Client: The target is a Pvc16 N-terminal domain-containing protein from Paenibacillaceae: MADYSIVTDIGLSLVKVLREELVPELIAHADGVGLAHPGDKGDMNLSLYLYEIKENTDFRSSDLIDQGDKMRYPSIALDLSYLITAHSASDVLTRAIDEQRIMGKMMQVLHDHNILRGEDLVGSLAGTNGAYRIVKEEIPLETAISLFPNLPYKLSLSYKLGPVYLDSTRTKSVSRVRERHLKVEQS

The starting nanobody, numbered sequentially, is: QVQLVESGGGLVQAGGSLRLSCVVSGSVFSSYTLGWYRQAPGKQRELVAAIKRRGSTYYVDSVKGRFTISKDNAKKTVYLQMNSLKPEDTADYFCNLMNYLDPDFDVWGQGTQVTVSS

Consultant: All structures and outcomes here are computed, and none is confirmed by experiment.

Client: Is R54Q with L101Y expected to increase affinity for the target?

Consultant: No; a decrease is expected. In CDR2, the binder's Arg54 hydrogen-bonds to and rests against target His113, whereas glutamine finds no lasting partner. In CDR3, Leu101 touches target Leu12, Lys16 and Val122, but tyrosine keeps only Val122. Either loss could matter. The starting design remains the parent.

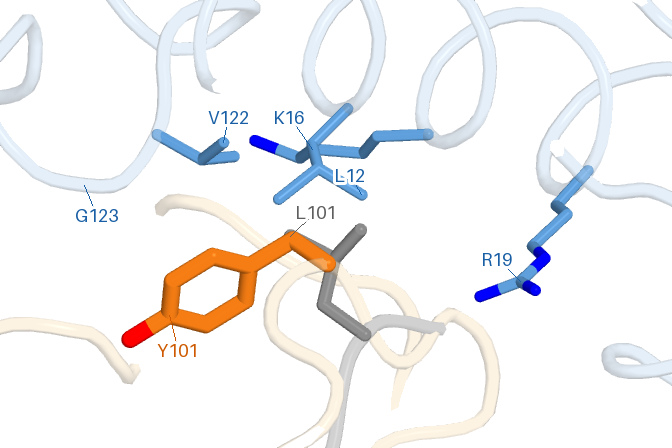
L101Y near target Leu12, Lys16 and Val122, with old side chains gray, new ones orange and target residues blue. In every panel, a dashed line is a polar contact in that particular model; the text counts only contacts that most of the models share.

Client: Which direction does predicted affinity move with S30T and S31N?

Consultant: Downward. These CDR1 serines hydrogen-bond to target Glu119 and, through the backbone of Ser31, to target Lys16. Both bonds disappear, and Asn31 merely leans on Glu119. The binder's Tyr32 also leaves Lys16, suggesting that the larger side chains displace the loop.

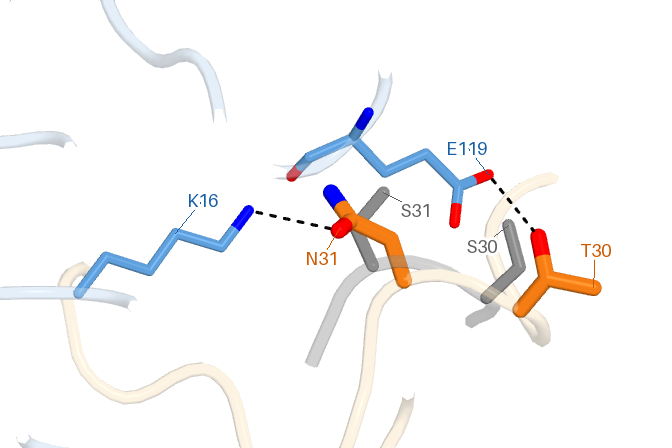
S30T and S31N beside target Lys16 and Glu119.

Client: What is your verdict on Y32R with R54H: help, hindrance or neither?

Consultant: A large predicted hindrance. The binder's Tyr32 lies against target Lys16, which might repel an arginine, and Arg54 engages target His113. The mutant has no reliable placement on the target, so its contacts cannot say which substitution matters.

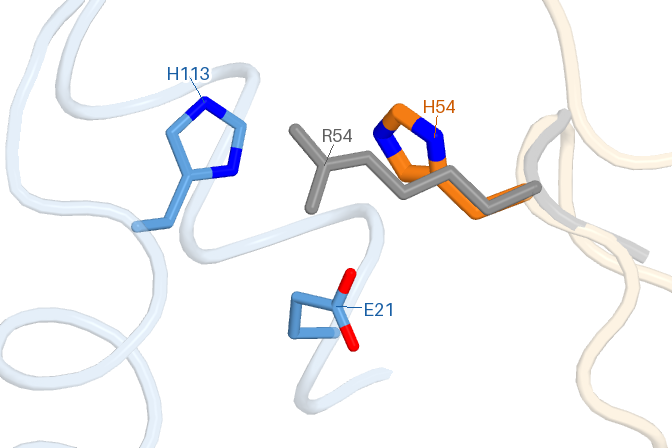
R54H beside target Glu21 and His113.

Client: What happens to modelled affinity when L101R is introduced?

Consultant: It falls, and the binding geometry becomes uncertain. Leucine offers a neutral surface to target Leu12, Lys16 and Val122. Arginine brings positive charge near that lysine and target Arg19, a plausible source of repulsion.

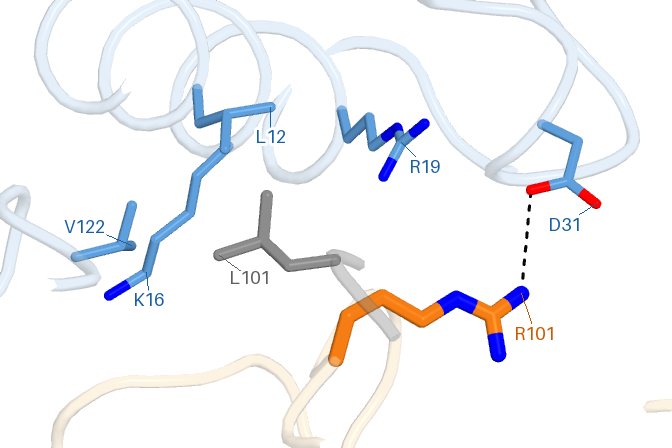
L101R among target Leu12, Lys16, Arg19 and Val122.

Client: Is L101R expected to increase affinity when paired with T57S?

Consultant: No; a decrease is expected, again without a dependable pose. The binder's Thr57, in CDR2, has no stable target contact to lose, and L101R alone already does this kind of damage.

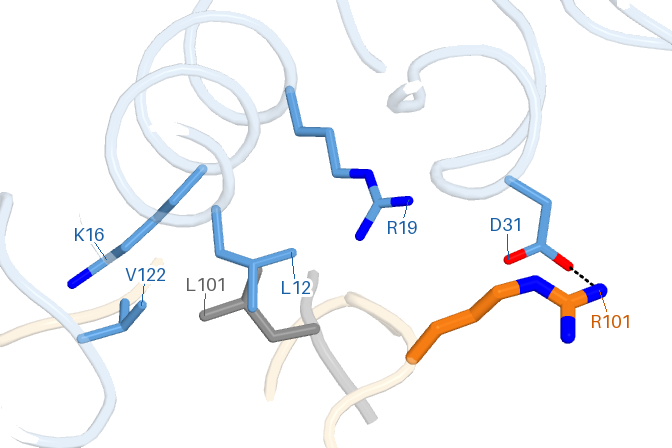
L101R with target Lys16, Arg19, Asp31 and Val122.

Client: Which way does computed affinity go with Y32E and Y100D?

Consultant: Sharply downward, with no trustworthy complex. Binder Tyr32 touches target Lys16, and the backbone of Tyr100, in CDR3, hydrogen-bonds to target Arg19. Acids might seem to suit those partners, but two rings are lost and target Glu20 is nearby, which may outweigh any attraction.

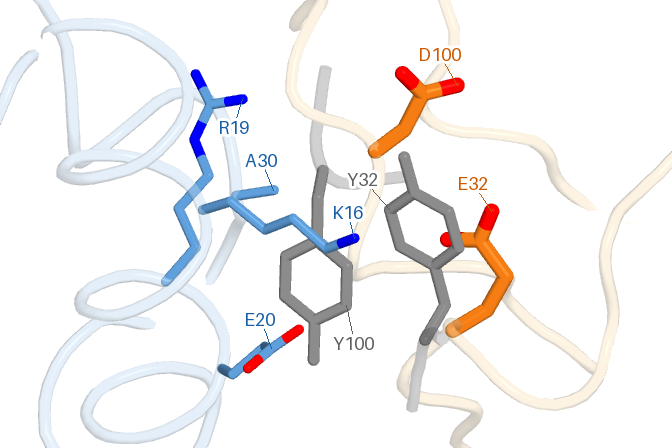
Y32E and Y100D near target Lys16, Arg19 and Glu20.

Client: Is Y100W a help, a hindrance or neither?

Consultant: A hindrance, the predictions say, and the pose becomes doubtful. Tryptophan could in principle keep the backbone bond to target Arg19, so perhaps its bulky double ring fits poorly against that helix.

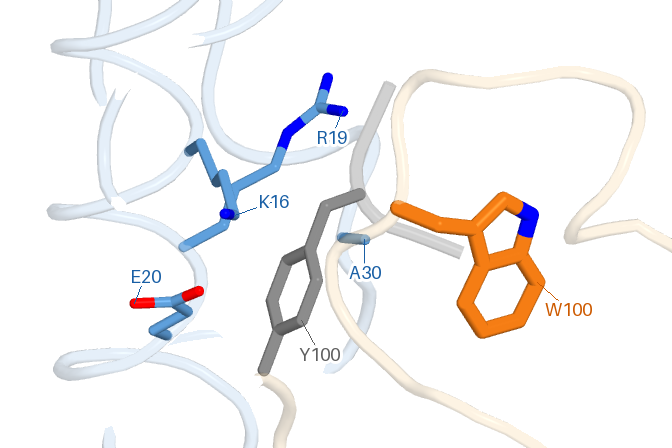
Y100W beside target Lys16, Arg19, Glu20 and Ala30.

Client: What happens to predicted affinity with Y58H?

Consultant: It falls steeply, and no convincing pose remains. The binder's Tyr58, in CDR2, covers Pro24 and Glu25 in a target loop. Aromatic rings pack well against proline, and the smaller, more polar histidine probably covers this patch less well.

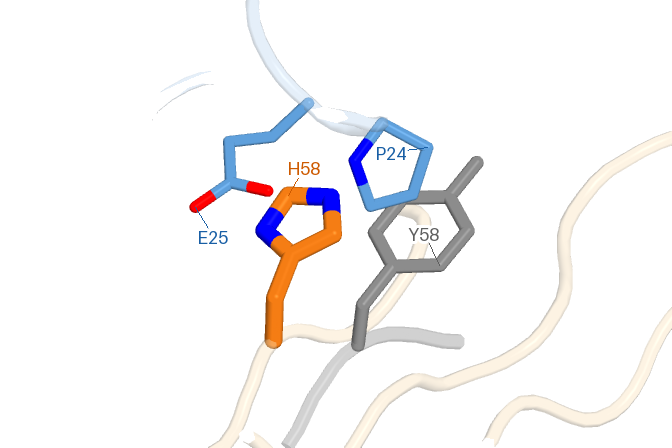
Y58H beside target Pro24 and Glu25.

Client: Is Y100M with L101Y expected to increase affinity?

Consultant: Yes, an increase is expected, making this mutant the parent. Met100 keeps the backbone bond to target Arg19 and adds packing against Arg19, Glu20 and Val23, perhaps because a flexible chain settles where a ring cannot. Tyr101 retains target Val122 and adds its own backbone bond to Arg19. Binder Ala50 gains target Pro24, while CDR1 gives up its contacts with Lys16 and Glu119. Neither substitution can take sole credit.

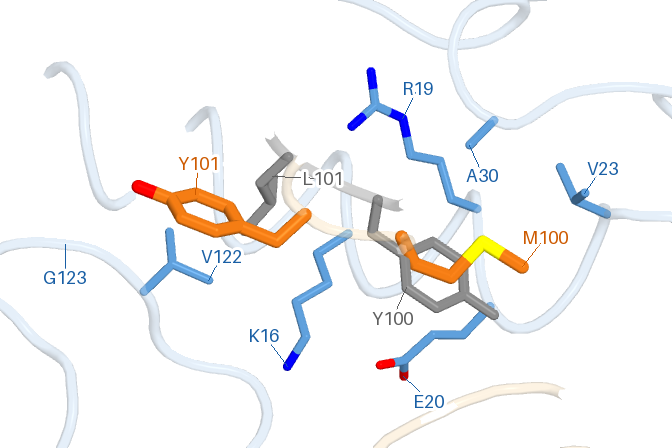
Y100M and L101Y near target Arg19, Glu20, Val23 and Val122.

Client: Which direction does modelled affinity move with R54A?

Consultant: Nowhere; it stays about level, and the parent is kept. Binder Arg54 now forms salt bridges with target Glu21 and Asp120 and touches His113. Alanine loses all of that, so these contacts apparently contribute little net benefit here, as can happen with solvent-exposed charge pairs.

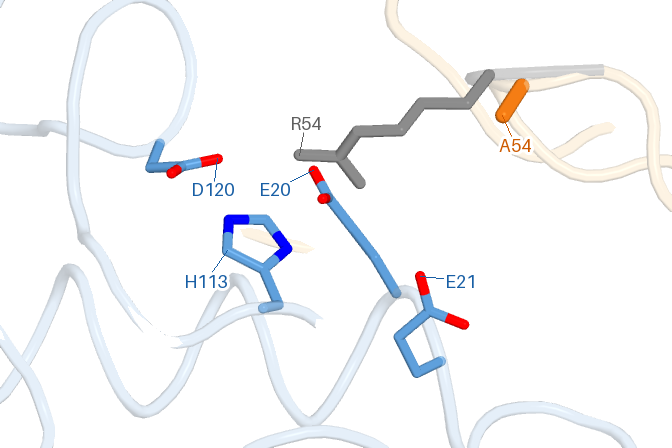
R54A near target Glu21, His113 and Asp120.

Client: Your verdict on M98K with M100I?

Consultant: A major predicted hindrance, leaving no credible pose. In CDR3, Met98 rests on target Pro24, and Met100 on Arg19, Glu20 and Val23. Lysine brings charge to a nonpolar contact, while isoleucine is shorter and branched. Either could spoil the fit.

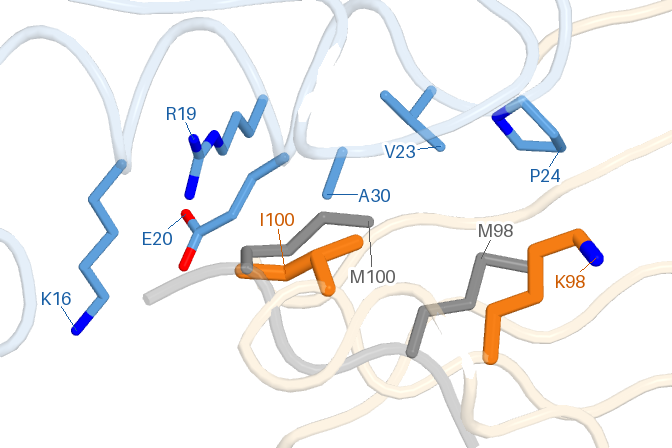
M98K and M100I near target Arg19, Glu20, Val23 and Pro24.

Client: What happens to computed affinity when P103R is introduced?

Consultant: It falls. The binder's Pro103, in CDR3, nestles against target Arg19, Ala30 and Asp31. Arginine holds none of them, even the acidic Asp31, and binder Met100 loses its packing on Arg19. The site seems to prefer something compact.

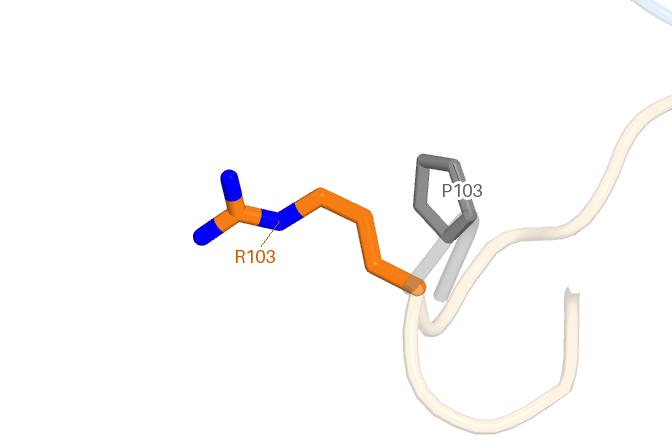
P103R, with the old binder laid onto the new pose and no target residue near enough to draw.

Client: Is K52E with R54N expected to increase affinity?

Consultant: No; a large decrease is expected, and the placement becomes unreliable. The binder's Lys52, in CDR2, donates hydrogen bonds to the backbone of target Glu20 and Glu21 and pairs with Glu25. Glutamate cannot donate those bonds and would repel Glu25. Since Arg54 can give way to alanine, K52E is the likelier cause, though it is not isolated.

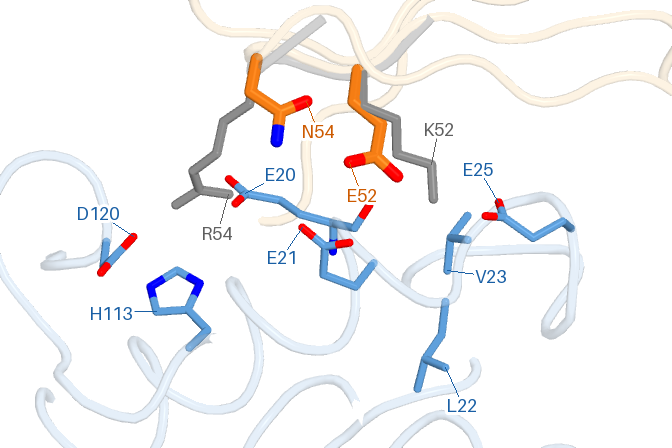
K52E and R54N overlaid on the parent's pose, near target Glu20, Glu21, Glu25 and Asp120.

Client: Which way does predicted affinity move with Y101Q?

Consultant: Upward, and this becomes the parent. Gln101 still touches target Val122 but lacks tyrosine's backbone bond to Arg19. Binder Arg53 is also no longer close to the like charge of target Lys16. That relief, or a slimmer neutral side chain, may help, but the contacts do not fully explain the gain.

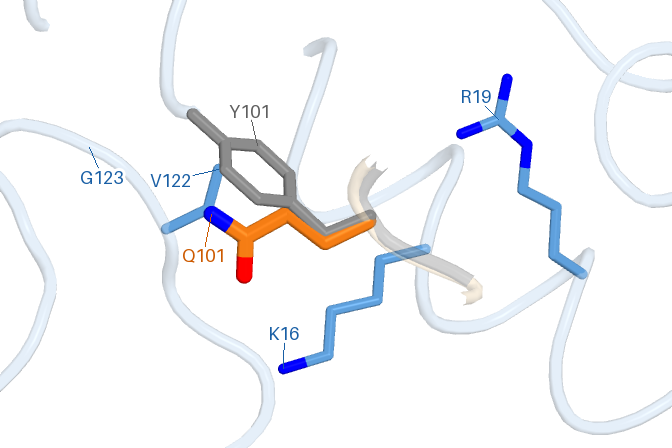
Y101Q beside target Lys16, Arg19 and Val122.

Client: Do K52D and R54H together help, hinder or do neither?

Consultant: They are predicted to hinder greatly, with no settled pose. In this parent, Lys52 bonds to the backbone of target Glu20, Glu21 and Val23 and pairs with Glu25, while Arg54 pairs with target Asp120. Aspartate probably meets the same repulsion as glutamate, although position 54 again changes alongside it.

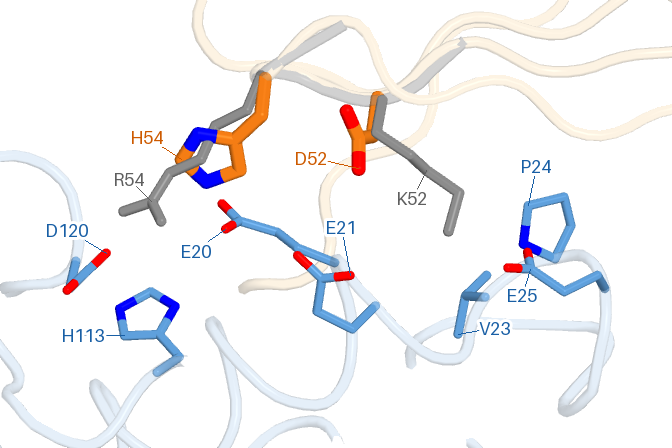
K52D and R54H overlaid on the parent's pose, near target Glu20, Glu21, Glu25 and Asp120.

Client: What happens to modelled affinity with R54Y and Q101Y?

Consultant: It drops a long way. Tyr54 only grazes target Asp120, where arginine makes a salt bridge. Tyr101 touches target Leu12 and Val122 and regains the backbone bond to Arg19, but binder Arg53 is back near target Lys16. Undoing the favorable Y101Q likely explains some of the drop, and a ring at 54 may add to it.

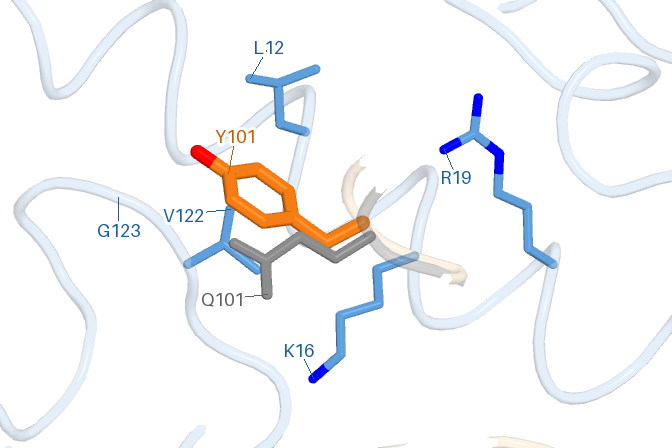
Q101Y among target Leu12, Lys16, Arg19 and Val122.

Client: Is R53Y with P103A expected to increase affinity?

Consultant: Yes, an increase is expected, giving a new parent. In CDR2, Arg53 forms salt bridges with target Glu20, Glu119 and Asp120, whereas tyrosine just brushes Glu119. Ala103 keeps target Ala30 and Asp31 but releases Arg19. Meanwhile, binder Ser31 touches target Lys16 and hydrogen-bonds to Glu20, and binder Arg54 also pairs with Glu20. These new partnerships may offset the losses, though the two substitutions cannot be separated.

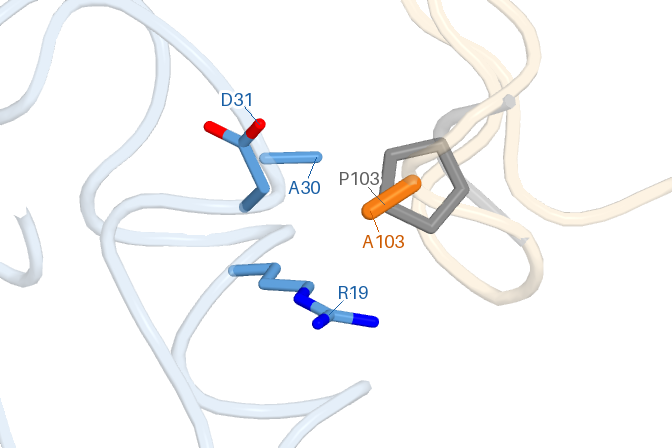
P103A beside target Arg19, Ala30 and Asp31.

Client: Which direction does computed affinity move with R54Y and Q101Y on this parent?

Consultant: Far downward, and this time the pose is uncertain. The pair replaces the arginine that bridges target Glu20 and Asp120 and the glutamine that lies against target Lys16 and Val122. The two tyrosines appear poorly suited to either parent.

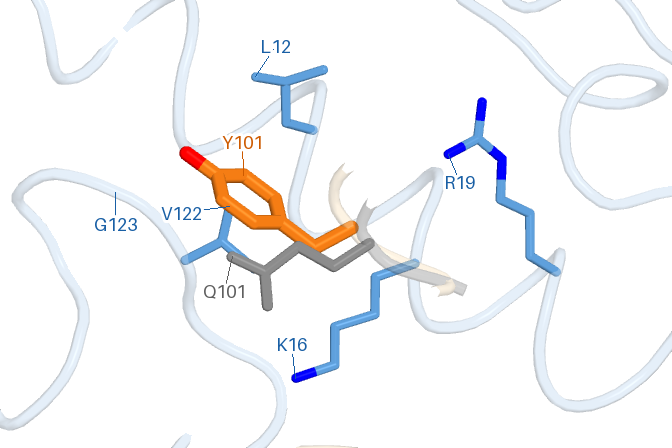
Q101Y near target Lys16, Arg19 and Val122.

Client: Which design is best overall?

Consultant: The one carrying R53Y, Y100M, L101Q and P103A. It is predicted to bind far better than the start, with a confidently modelled interface. Its sequence is: QVQLVESGGGLVQAGGSLRLSCVVSGSVFSSYTLGWYRQAPGKQRELVAAIKYRGSTYYVDSVKGRFTISKDNAKKTVYLQMNSLKPEDTADYFCNLMNMQDADFDVWGQGTQVTVSS

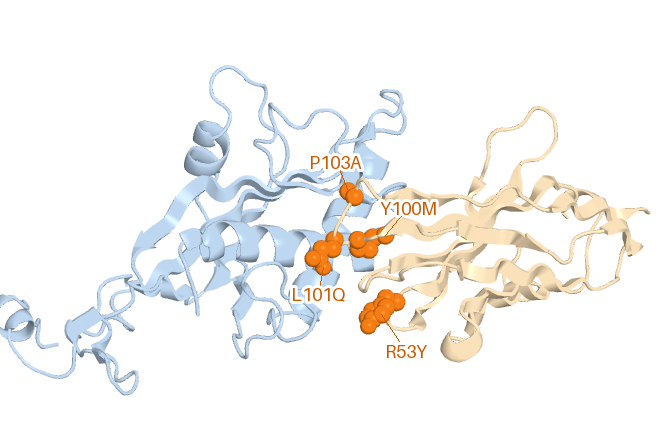
The final complex, with the target pale blue, the binder pale orange and side chains that differ from the start as orange spheres.

Client: What does this target want from a binder?

Consultant: The predictions favor a grip on the target's stretch from Lys16 to Asp31. In CDR2, that means a positive hydrogen-bond donor, Lys52, facing the backbone of target Glu20 and Glu21 and the charge of Glu25, with aromatic Tyr58 alongside. Binder Leu47 and Ala50 supply nonpolar cover for target Pro24.

In CDR3, they favor flexible, nonpolar methionines at 98 and 100 around target Val23, neutral glutamine at 101 against Lys16 and Val122, and a compact residue at 103 against Ala30 and Asp31. In the best design, binder Ser31 and Asp106 add hydrogen bonds to target Glu20 and His29, respectively.

They disfavor histidine at 58, tryptophan at 100 and arginine at 101 or 103. Acids at 52, lysine at 98, charges at 32 and tyrosine at 54 also look risky, though each appears only in paired substitutions. Salt bridges from 53 and 54 can be dispensable, so the predictions favor a good fit over simply adding charge pairs.